User: How can a binder grip exposed β-strands where hydrophobic side chains lie among charged ones? My target is a Cupin 2 conserved barrel domain protein from Terriglobia, and my binder is a nanobody.

Target: MWVALASVAAGAPTAEKLRNDKVVSVEITLRPGEGVPVEGRPAVTVYFESGSLAFTPRVGRVEKISVQRGDTVFSRAEAGEIRNTGSSGLHFVRTEFLTDGGSETWGTTGLSPNYKLLIENQCTRVYDIRIPAGTREPQHTHKARVVVCLSGAVLKHLMPDGREEPSTLKTGEVAWRLGSTHIGQNLGKTDLWVIAIEPK

Starting nanobody: QVQLVESGGGLVQAGGSLRLSCGASGTSVSFLYMGWYRQASGKQRELVASIDSDGDIDYADSVKGRFTISRDNAKNTVYLQMNSLKPEDTAVYYCKALLRTGNVIIPYWGQGTQVTVSS

Backbone model:
Amino acid sequence: MWVALASVAAGAPTAEKLRNDKVVSVEITLRPGEGVPVEGRPAVTVYFESGSLAFTPRVGRVEKISVQRGDTVFSRAEAGEIRNTGSSGLHFVRTEFLTDGGSETWGTTGLSPNYKLLIENQCTRVYDIRIPAGTREPQHTHKARVVVCLSGAVLKHLMPDGREEPSTLKTGEVAWRLGSTHIGQNLGKTDLWVIAIEPK
Amino acid sequence: QVQLVESGGGLVQAGGSLRLSCGASGTSVSFLYMGWYRQASGKQRELVASIDSDGDIDYADSVKGRFTISRDNAKNTVYLQMNSLKPEDTAVYYCKALLRTGNVIIPYWGQGTQVTVSS
Repeated sequence: MWVALASVAAGAPTAEKLRNDKVVSVEITLRPGEGVPVEGRPAVTVYFESGSLAFTPRVGRVEKISVQRGDTVFSRAEAGEIRNTGSSGLHFVRTEFLTDGGSETWGTTGLSPNYKLLIENQCTRVYDIRIPAGTREPQHTHKARVVVCLSGAVLKHLMPDGREEPSTLKTGEVAWRLGSTHIGQNLGKTDLWVIAIEPK
Repeated sequence: QVQLVESGGGLVQAGGSLRLSCGASGTSVSFLYMGWYRQASGKQRELVASIDSDGDIDYADSVKGRFTISRDNAKNTVYLQMNSLKPEDTAVYYCKALLRTGNVIIPYWGQGTQVTVSS
């Protein structure tokens, strides 16, 4: 498992950001023309930069795609190679699902009404979180999740029991967050932008 | 939200023609990749024809010169014109699309449509 990821990194820098029994998240940076093999697990990829890439499955034809910052892509369980076919660097975080998932559909249950549901299937629920600078959101509930931070902010959480906890996120941060019910408040001067990936 | 629906399958004699359609529902949908795949009984699913957002087309060798893929972006529909059909073309035909909606890209598969070519 780890040896396969290390072999994959021979041509391009990769950094494992987190691993648990449900997911593995890897940060990947590809210079023009560089490629990285990927294993045949379903995945969600969040792009930090615009660019062009090709996915070459082990069996079948090349799939070409153009991406923009913030694009969130779901990938099937298909092994192959991702290659930067553009002229500038690509930077993305790929989160692979390690379990068979579940059949429940959660929809927007528990979420703030301001969040945008992006993807829901048997592997995951994925949503876009934006908290403008200086604002406070309604109470909401998350399941345990990977957070991929596209734009960081100074935050706190107000808990149902009245406690306050810091929850600051930095641009580029990838972290596992436990399920919780809270009110989020952006205390800073930057807008928060996070993609949340809840495995099933 | 988005659904792919195939149509146009059926029973046809060898040498005949069929036209398959695959429609995508949803607003603000862009096709990044659209492909027709087929799966014969007891075999693995295989690519038949594909078209990407640049208009680049690819065909399996077994169908070149007989099948033509095309799209109508105004209708969010892709077509497969199948001419000179042979018994070995008998399969369930599936539509696959990589669709962009805003900043989300998701692969979708249709439910499949049966094509049966009799001798």

Advisor: It has to cover nonpolar surface while giving partners to the polar groups it removes from water. Every structure and outcome here comes from computational prediction, not measurement. Numbering is sequential along each chain, and each design is compared with the template, the best so far.

User: Nanobody Ile105, in CDR3, lies against target Asp71 and Val73 and pairs its backbone with Thr72 and Phe74. Pro107 rests on target Arg76. What do I105N and P107F do?

Advisor: Predicted affinity falls steeply, and no reliable pose emerges. Either change could be responsible.

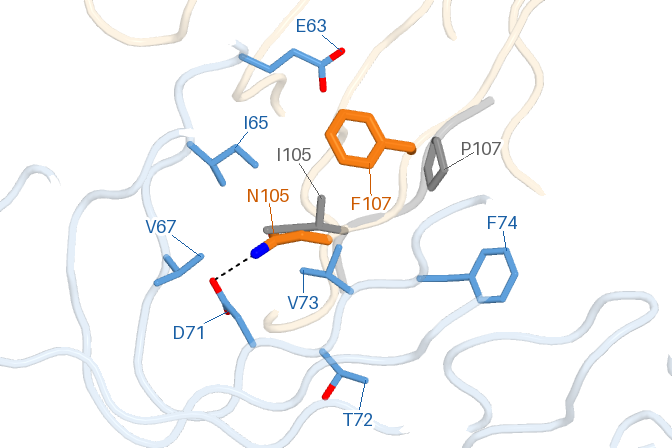
I105N and P107F near target Asp71, Val73 and Phe74, with old side chains gray, new ones orange and target residues blue. These views use one predicted model apiece and draw its polar contacts as dashes; some don't hold up in repeat predictions, and the text doesn't count them.

User: What about D58Y with R100Y? Asp58 in CDR2 salt-bridges target Arg61, while Arg100 in CDR3 salt-bridges target Asp71 and hydrogen-bonds to Ser66's backbone.

Advisor: The pair is predicted to be severely damaging, leaving the placement uncertain. Losing charge pairing is a plausible cause.

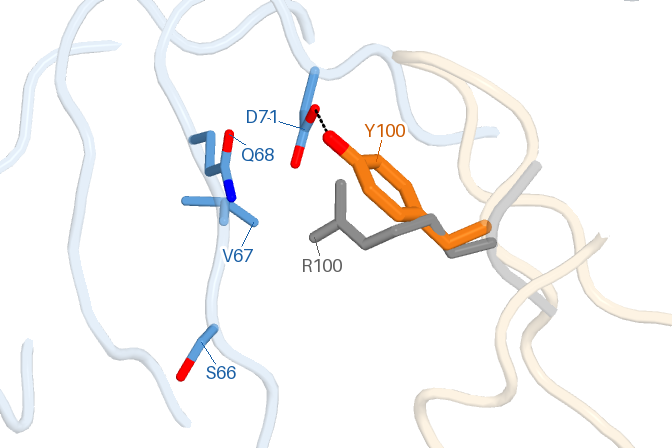
R100Y beside target Ser66 and Asp71.

User: And D58S alone, at that bridge to target Arg61?

Advisor: It is predicted to be tolerated, with no real gain, so the template stays. Serine hardly reaches Arg61, suggesting the bridge is dispensable.

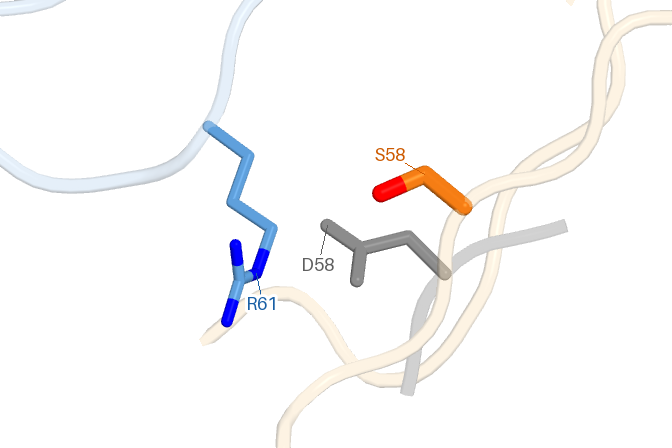
D58S beside target Arg61.

User: Suppose I105R and P107A replace the residues on target Val73 and Arg76?

Advisor: Predicted affinity falls sharply, without a dependable pose. Arginine may suit the valine poorly, though alanine could also loosen the loop.

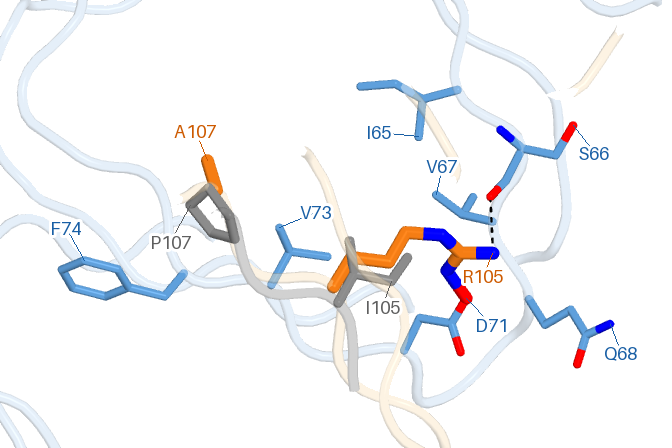
I105R and P107A near target Asp71, Val73 and Phe74.

User: How does R100P fare, where arginine meets target Ser66 and Asp71?

Advisor: It is predicted to be highly damaging, and the complex is unresolved. Proline removes the charge and restricts the backbone, and either might matter.

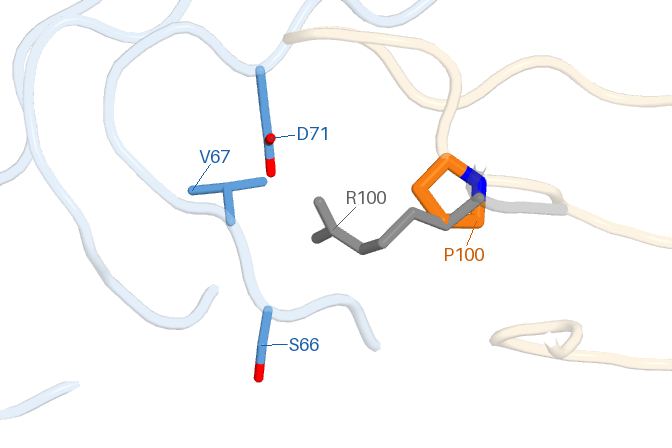
R100P laid onto the template's pose, near target Ser66 and Asp71.

User: What does I105N do by itself, over target Asp71 and Val73?

Advisor: Predicted affinity falls a long way, with no trustworthy pose. Asparagine could still pair its backbone, so the nonpolar side chain probably matters.

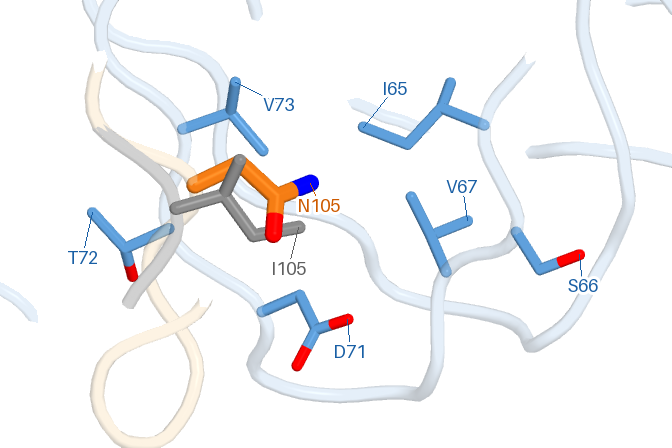
I105N laid onto the template's pose, near target Asp71 and Val73.

User: And I105L, against those same residues?

Advisor: That is predicted to be damaging, though less so, and the pose is again uncertain. Isoleucine's β-branching, which favors strands, may count alongside hydrophobicity.

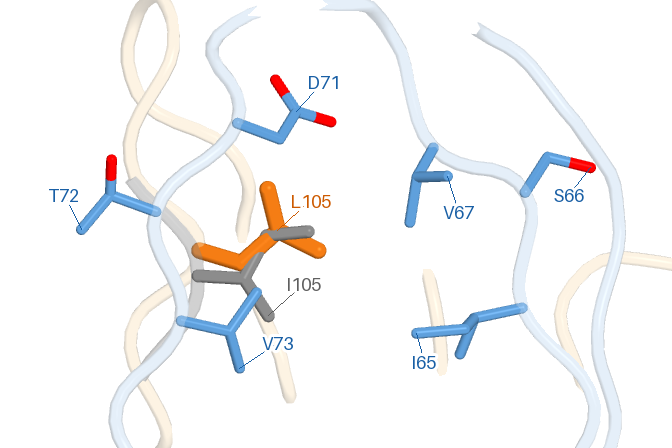
I105L near target Asp71, Thr72 and Val73.

User: Tyr33 in CDR1 leans on target Glu63, which Lys96 in CDR3 salt-bridges. What of Y33S with K96Y?

Advisor: A large fall in predicted affinity follows, with no convincing arrangement. Removing both of the glutamate's partners may explain it, but their shares are unknown.

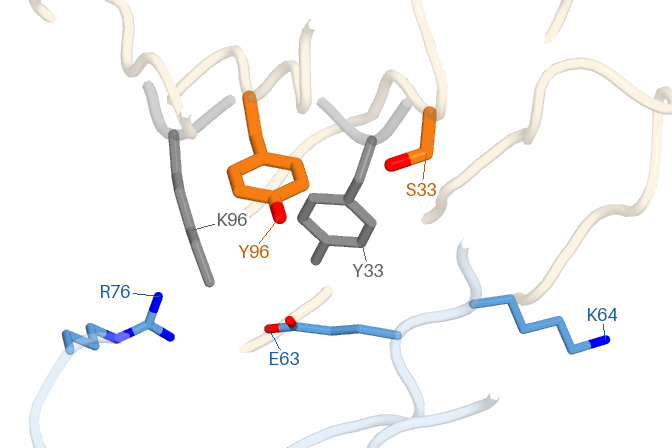
Y33S and K96Y around target Glu63.

User: What about L32K, D56I and Y59A? Leu32 in CDR1 contacts target Ile65, while Asp56 and Tyr59 in CDR2 only graze target Lys64 and Arg61, respectively.

Advisor: Together they are predicted to be very damaging, and no clear pose forms. A charge beside nonpolar Ile65 could be costly, though that change is not isolated.

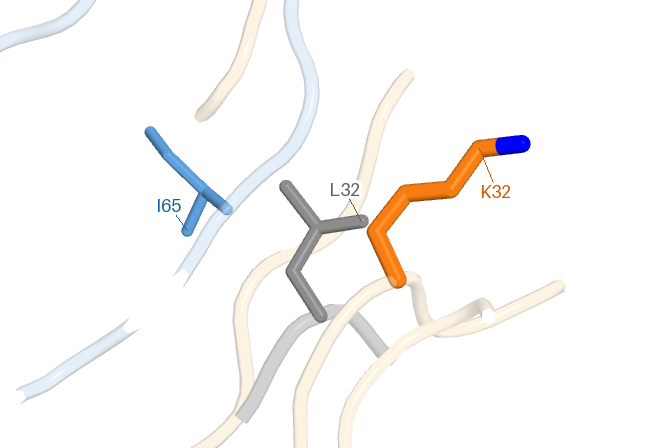
L32K beside target Ile65.

User: And L32M with R100K, where leucine meets target Ile65 and arginine meets target Ser66 and Asp71?

Advisor: Predicted affinity rises, making this the template. Met32 covers target Ile65 and Ser66, and Lys100 keeps the Asp71 bridge without the Ser66 hydrogen bond. Lys96 gains a bridge to target Glu78, while Asn103 stops packing against target Gly70. Broader packing with the charge preserved may explain the gain.

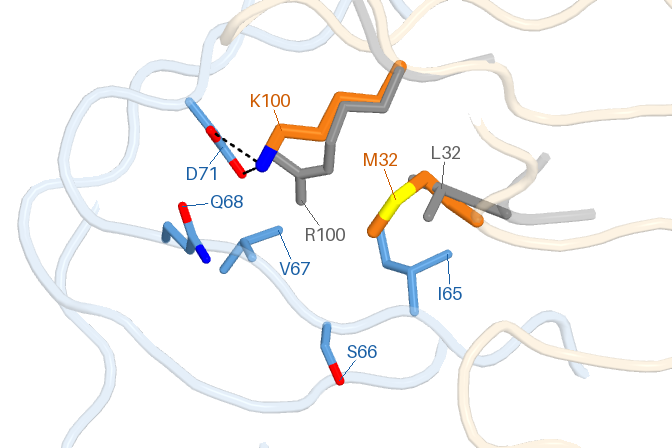
L32M and R100K near target Ile65, Ser66 and Asp71.

User: Val104 in CDR3 nestles against target Leu118 and Ile119. What happens with V104Y?

Advisor: It is predicted to be strongly damaging. There is no reliable pose to inspect, but tyrosine may be too large for this hydrophobic patch.

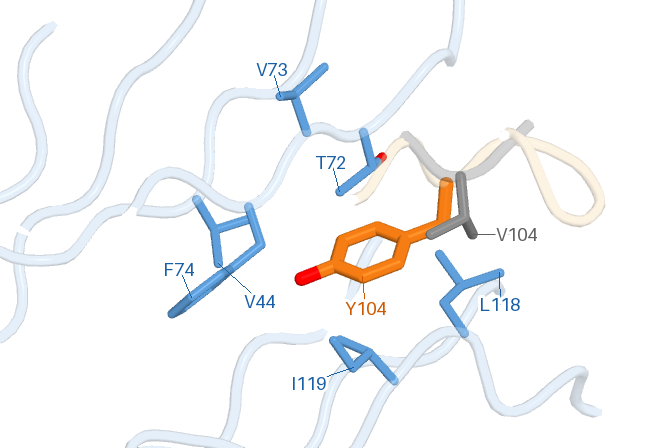
V104Y near target Phe74, Leu118 and Ile119.

User: How about S53N with N103L? Ser53 in CDR2 skims target Ser66, and Asn103 in CDR3 hydrogen-bonds to the backbones of target Gly70 and Thr72.

Advisor: Predicted affinity falls. Asn53 remains marginal. Leu103 keeps the Thr72 pairing and touches target Gly70 and Trp193, but loses the Gly70 hydrogen bond, which the packing may not repay.

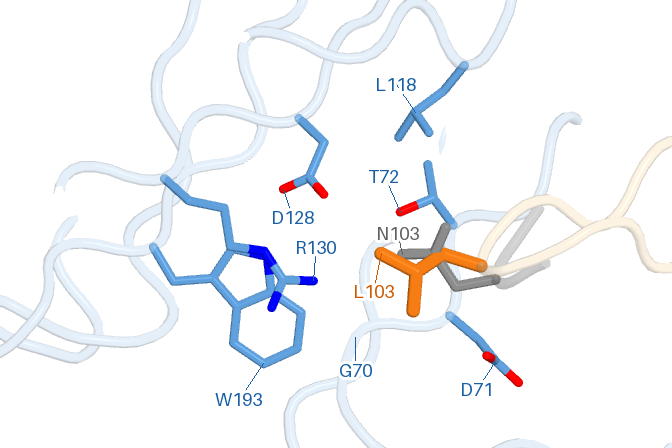
N103L near target Gly70, Thr72 and Trp193.

User: Leu98 in CDR3 scarcely reaches target Glu63 and Ile65. What does L98Y do?

Advisor: This change is predicted to be advantageous and joins the template. Tyr98 lies against both residues and hydrogen-bonds to Glu63, although Pro107 loses its packing against target Phe74. A ring tipped with a hydroxyl seems to suit this partly nonpolar, partly charged spot.

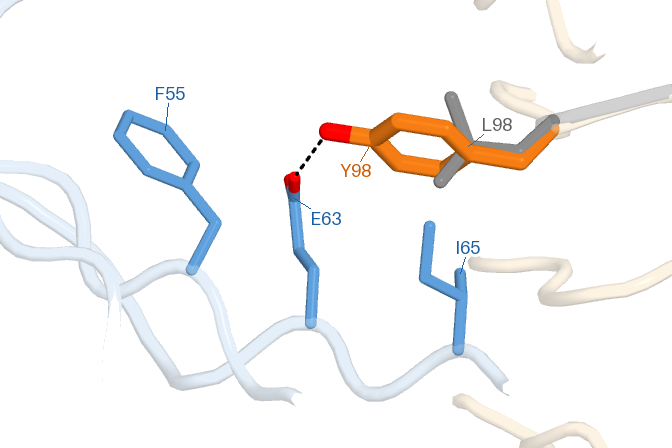
L98Y near target Phe55, Glu63 and Ile65.

User: What of S53I, N103Q and Y108S? Ser53 now hydrogen-bonds to target Ser66, Asn103 holds target Gly70 and Thr72, and Tyr108 in CDR3 brushes target Arg76.

Advisor: Predicted affinity rises, and all three enter the template. Ile53 sits against target Lys64 and Ile65. Gln103 keeps the earlier bonds, touches target Leu118 and hydrogen-bonds to target Asp128. Ser108 makes no lasting contact.

Target Lys64 switches its salt bridge from nanobody Asp52 to Asp54, Lys96 adds packing against target Glu63, and Pro107 loses a backbone hydrogen bond to target Arg76. Glutamine's reach and isoleucine's packing may both help, but neither is isolated.

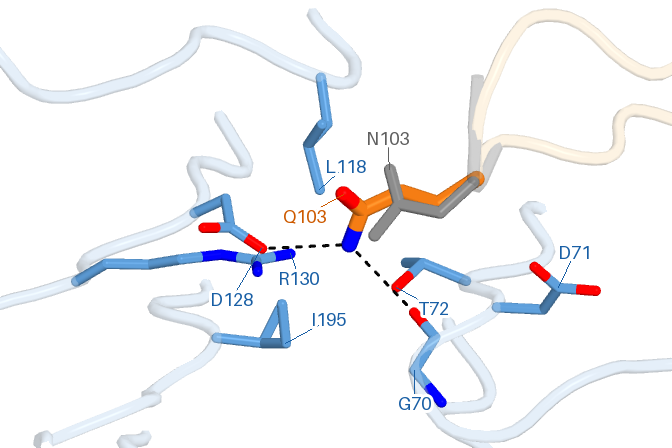
N103Q near target Gly70, Leu118 and Asp128.

User: And D52S, Y98F and I105L? Asp52 touches target Lys64, Tyr98 engages target Glu63 and Ile65, and Ile105 runs along target Asp71 to Phe74.

Advisor: The combination is predicted to be severely damaging. All three keep their packing, but Phe98 lacks the Glu63 hydrogen bond and Leu105 loses the Phe74 pairing. Target Lys64 gains a bridge to nanobody Asp56 and loses contact with Ile53. The missing hydrogen bonds may be responsible, and I105L is already unfavorable alone.

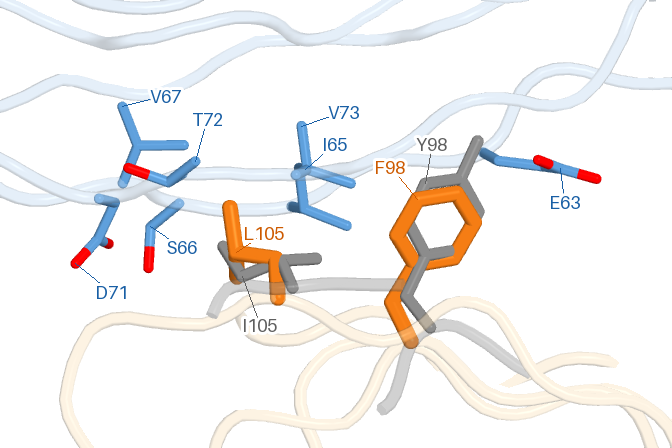
Y98F and I105L near target Glu63, Ile65 and Val73.

User: Pro107 now only grazes target Val73, Phe74 and Arg76. What about P107L?

Advisor: Predicted affinity falls. Leucine makes little contact with target Phe74 and Glu78, while Asp56 bridges to target Lys64 and Asp58 packs against target Arg61. These contacts don't explain the loss, but proline's rigidity might.

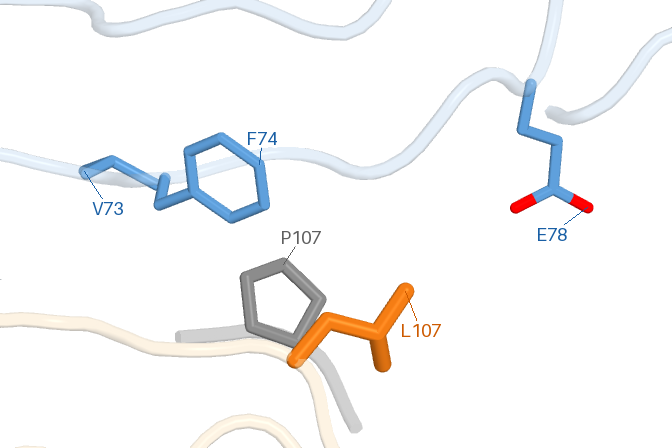
P107L near target Val73, Phe74 and Glu78.

User: What if P107Y replaces that proline, and I53L the isoleucine on target Lys64 and Ile65?

Advisor: Here predicted affinity falls steeply. Tyr107 pairs its backbone with target Phe74, and nanobody Asp52 and Asp56 gain bridges to Lys64, but Leu53 merely skims target Ser66. Lost packing and loop rigidity may outweigh the additions.

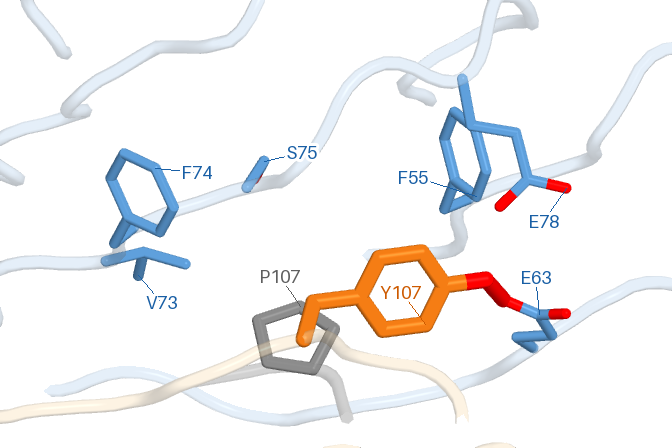
P107Y near target Val73, Phe74 and Glu78.

User: Which design is best overall?

Advisor: The one carrying L32M, S53I, L98Y, R100K, N103Q and Y108S. Its predicted affinity is far above the starting nanobody's, and its interface is modelled confidently.

Sequence: QVQLVESGGGLVQAGGSLRLSCGASGTSVSFMYMGWYRQASGKQRELVASIDIDGDIDYADSVKGRFTISRDNAKNTVYLQMNSLKPEDTAVYYCKAYLKTGQVIIPSWGQGTQVTVSS

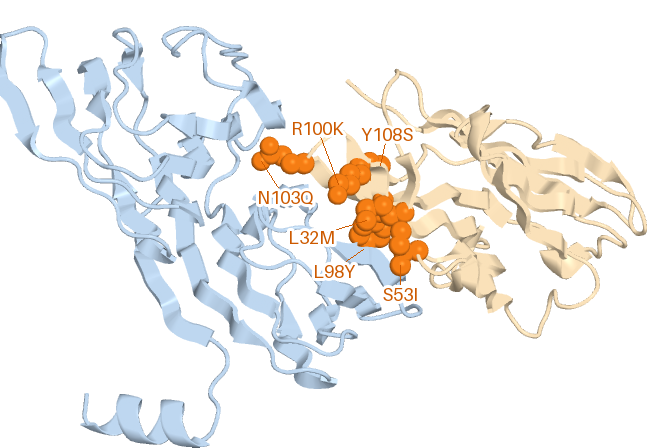
The final complex, with the target pale blue, the nanobody pale orange and changed side chains as orange spheres.

User: So what does this target want from a binder?

Advisor: The predictions favor a CDR3 that pairs its backbone with target Thr72 and Phe74, with β-branched Ile105 over target Val73 and compact Val104 against target Leu118 and Ile119. Target Glu63 is best served by the ring and hydroxyl of nanobody Tyr98, alongside Tyr33 and Lys96.

On evidence mostly from combined changes, they also favor a positive charge at nanobody position 100 for target Asp71, an amide at 103 for target Gly70 and Asp128, and nonpolar side chains at 32 and 53 around target Ile65. Nanobody Pro107 is worth keeping despite its sparse contacts, whereas Asp58 can give way to serine.

They disfavor polar residues or even leucine at 105, a bulky ring at 104, proline at 100, and stripping target Glu63 of its partners.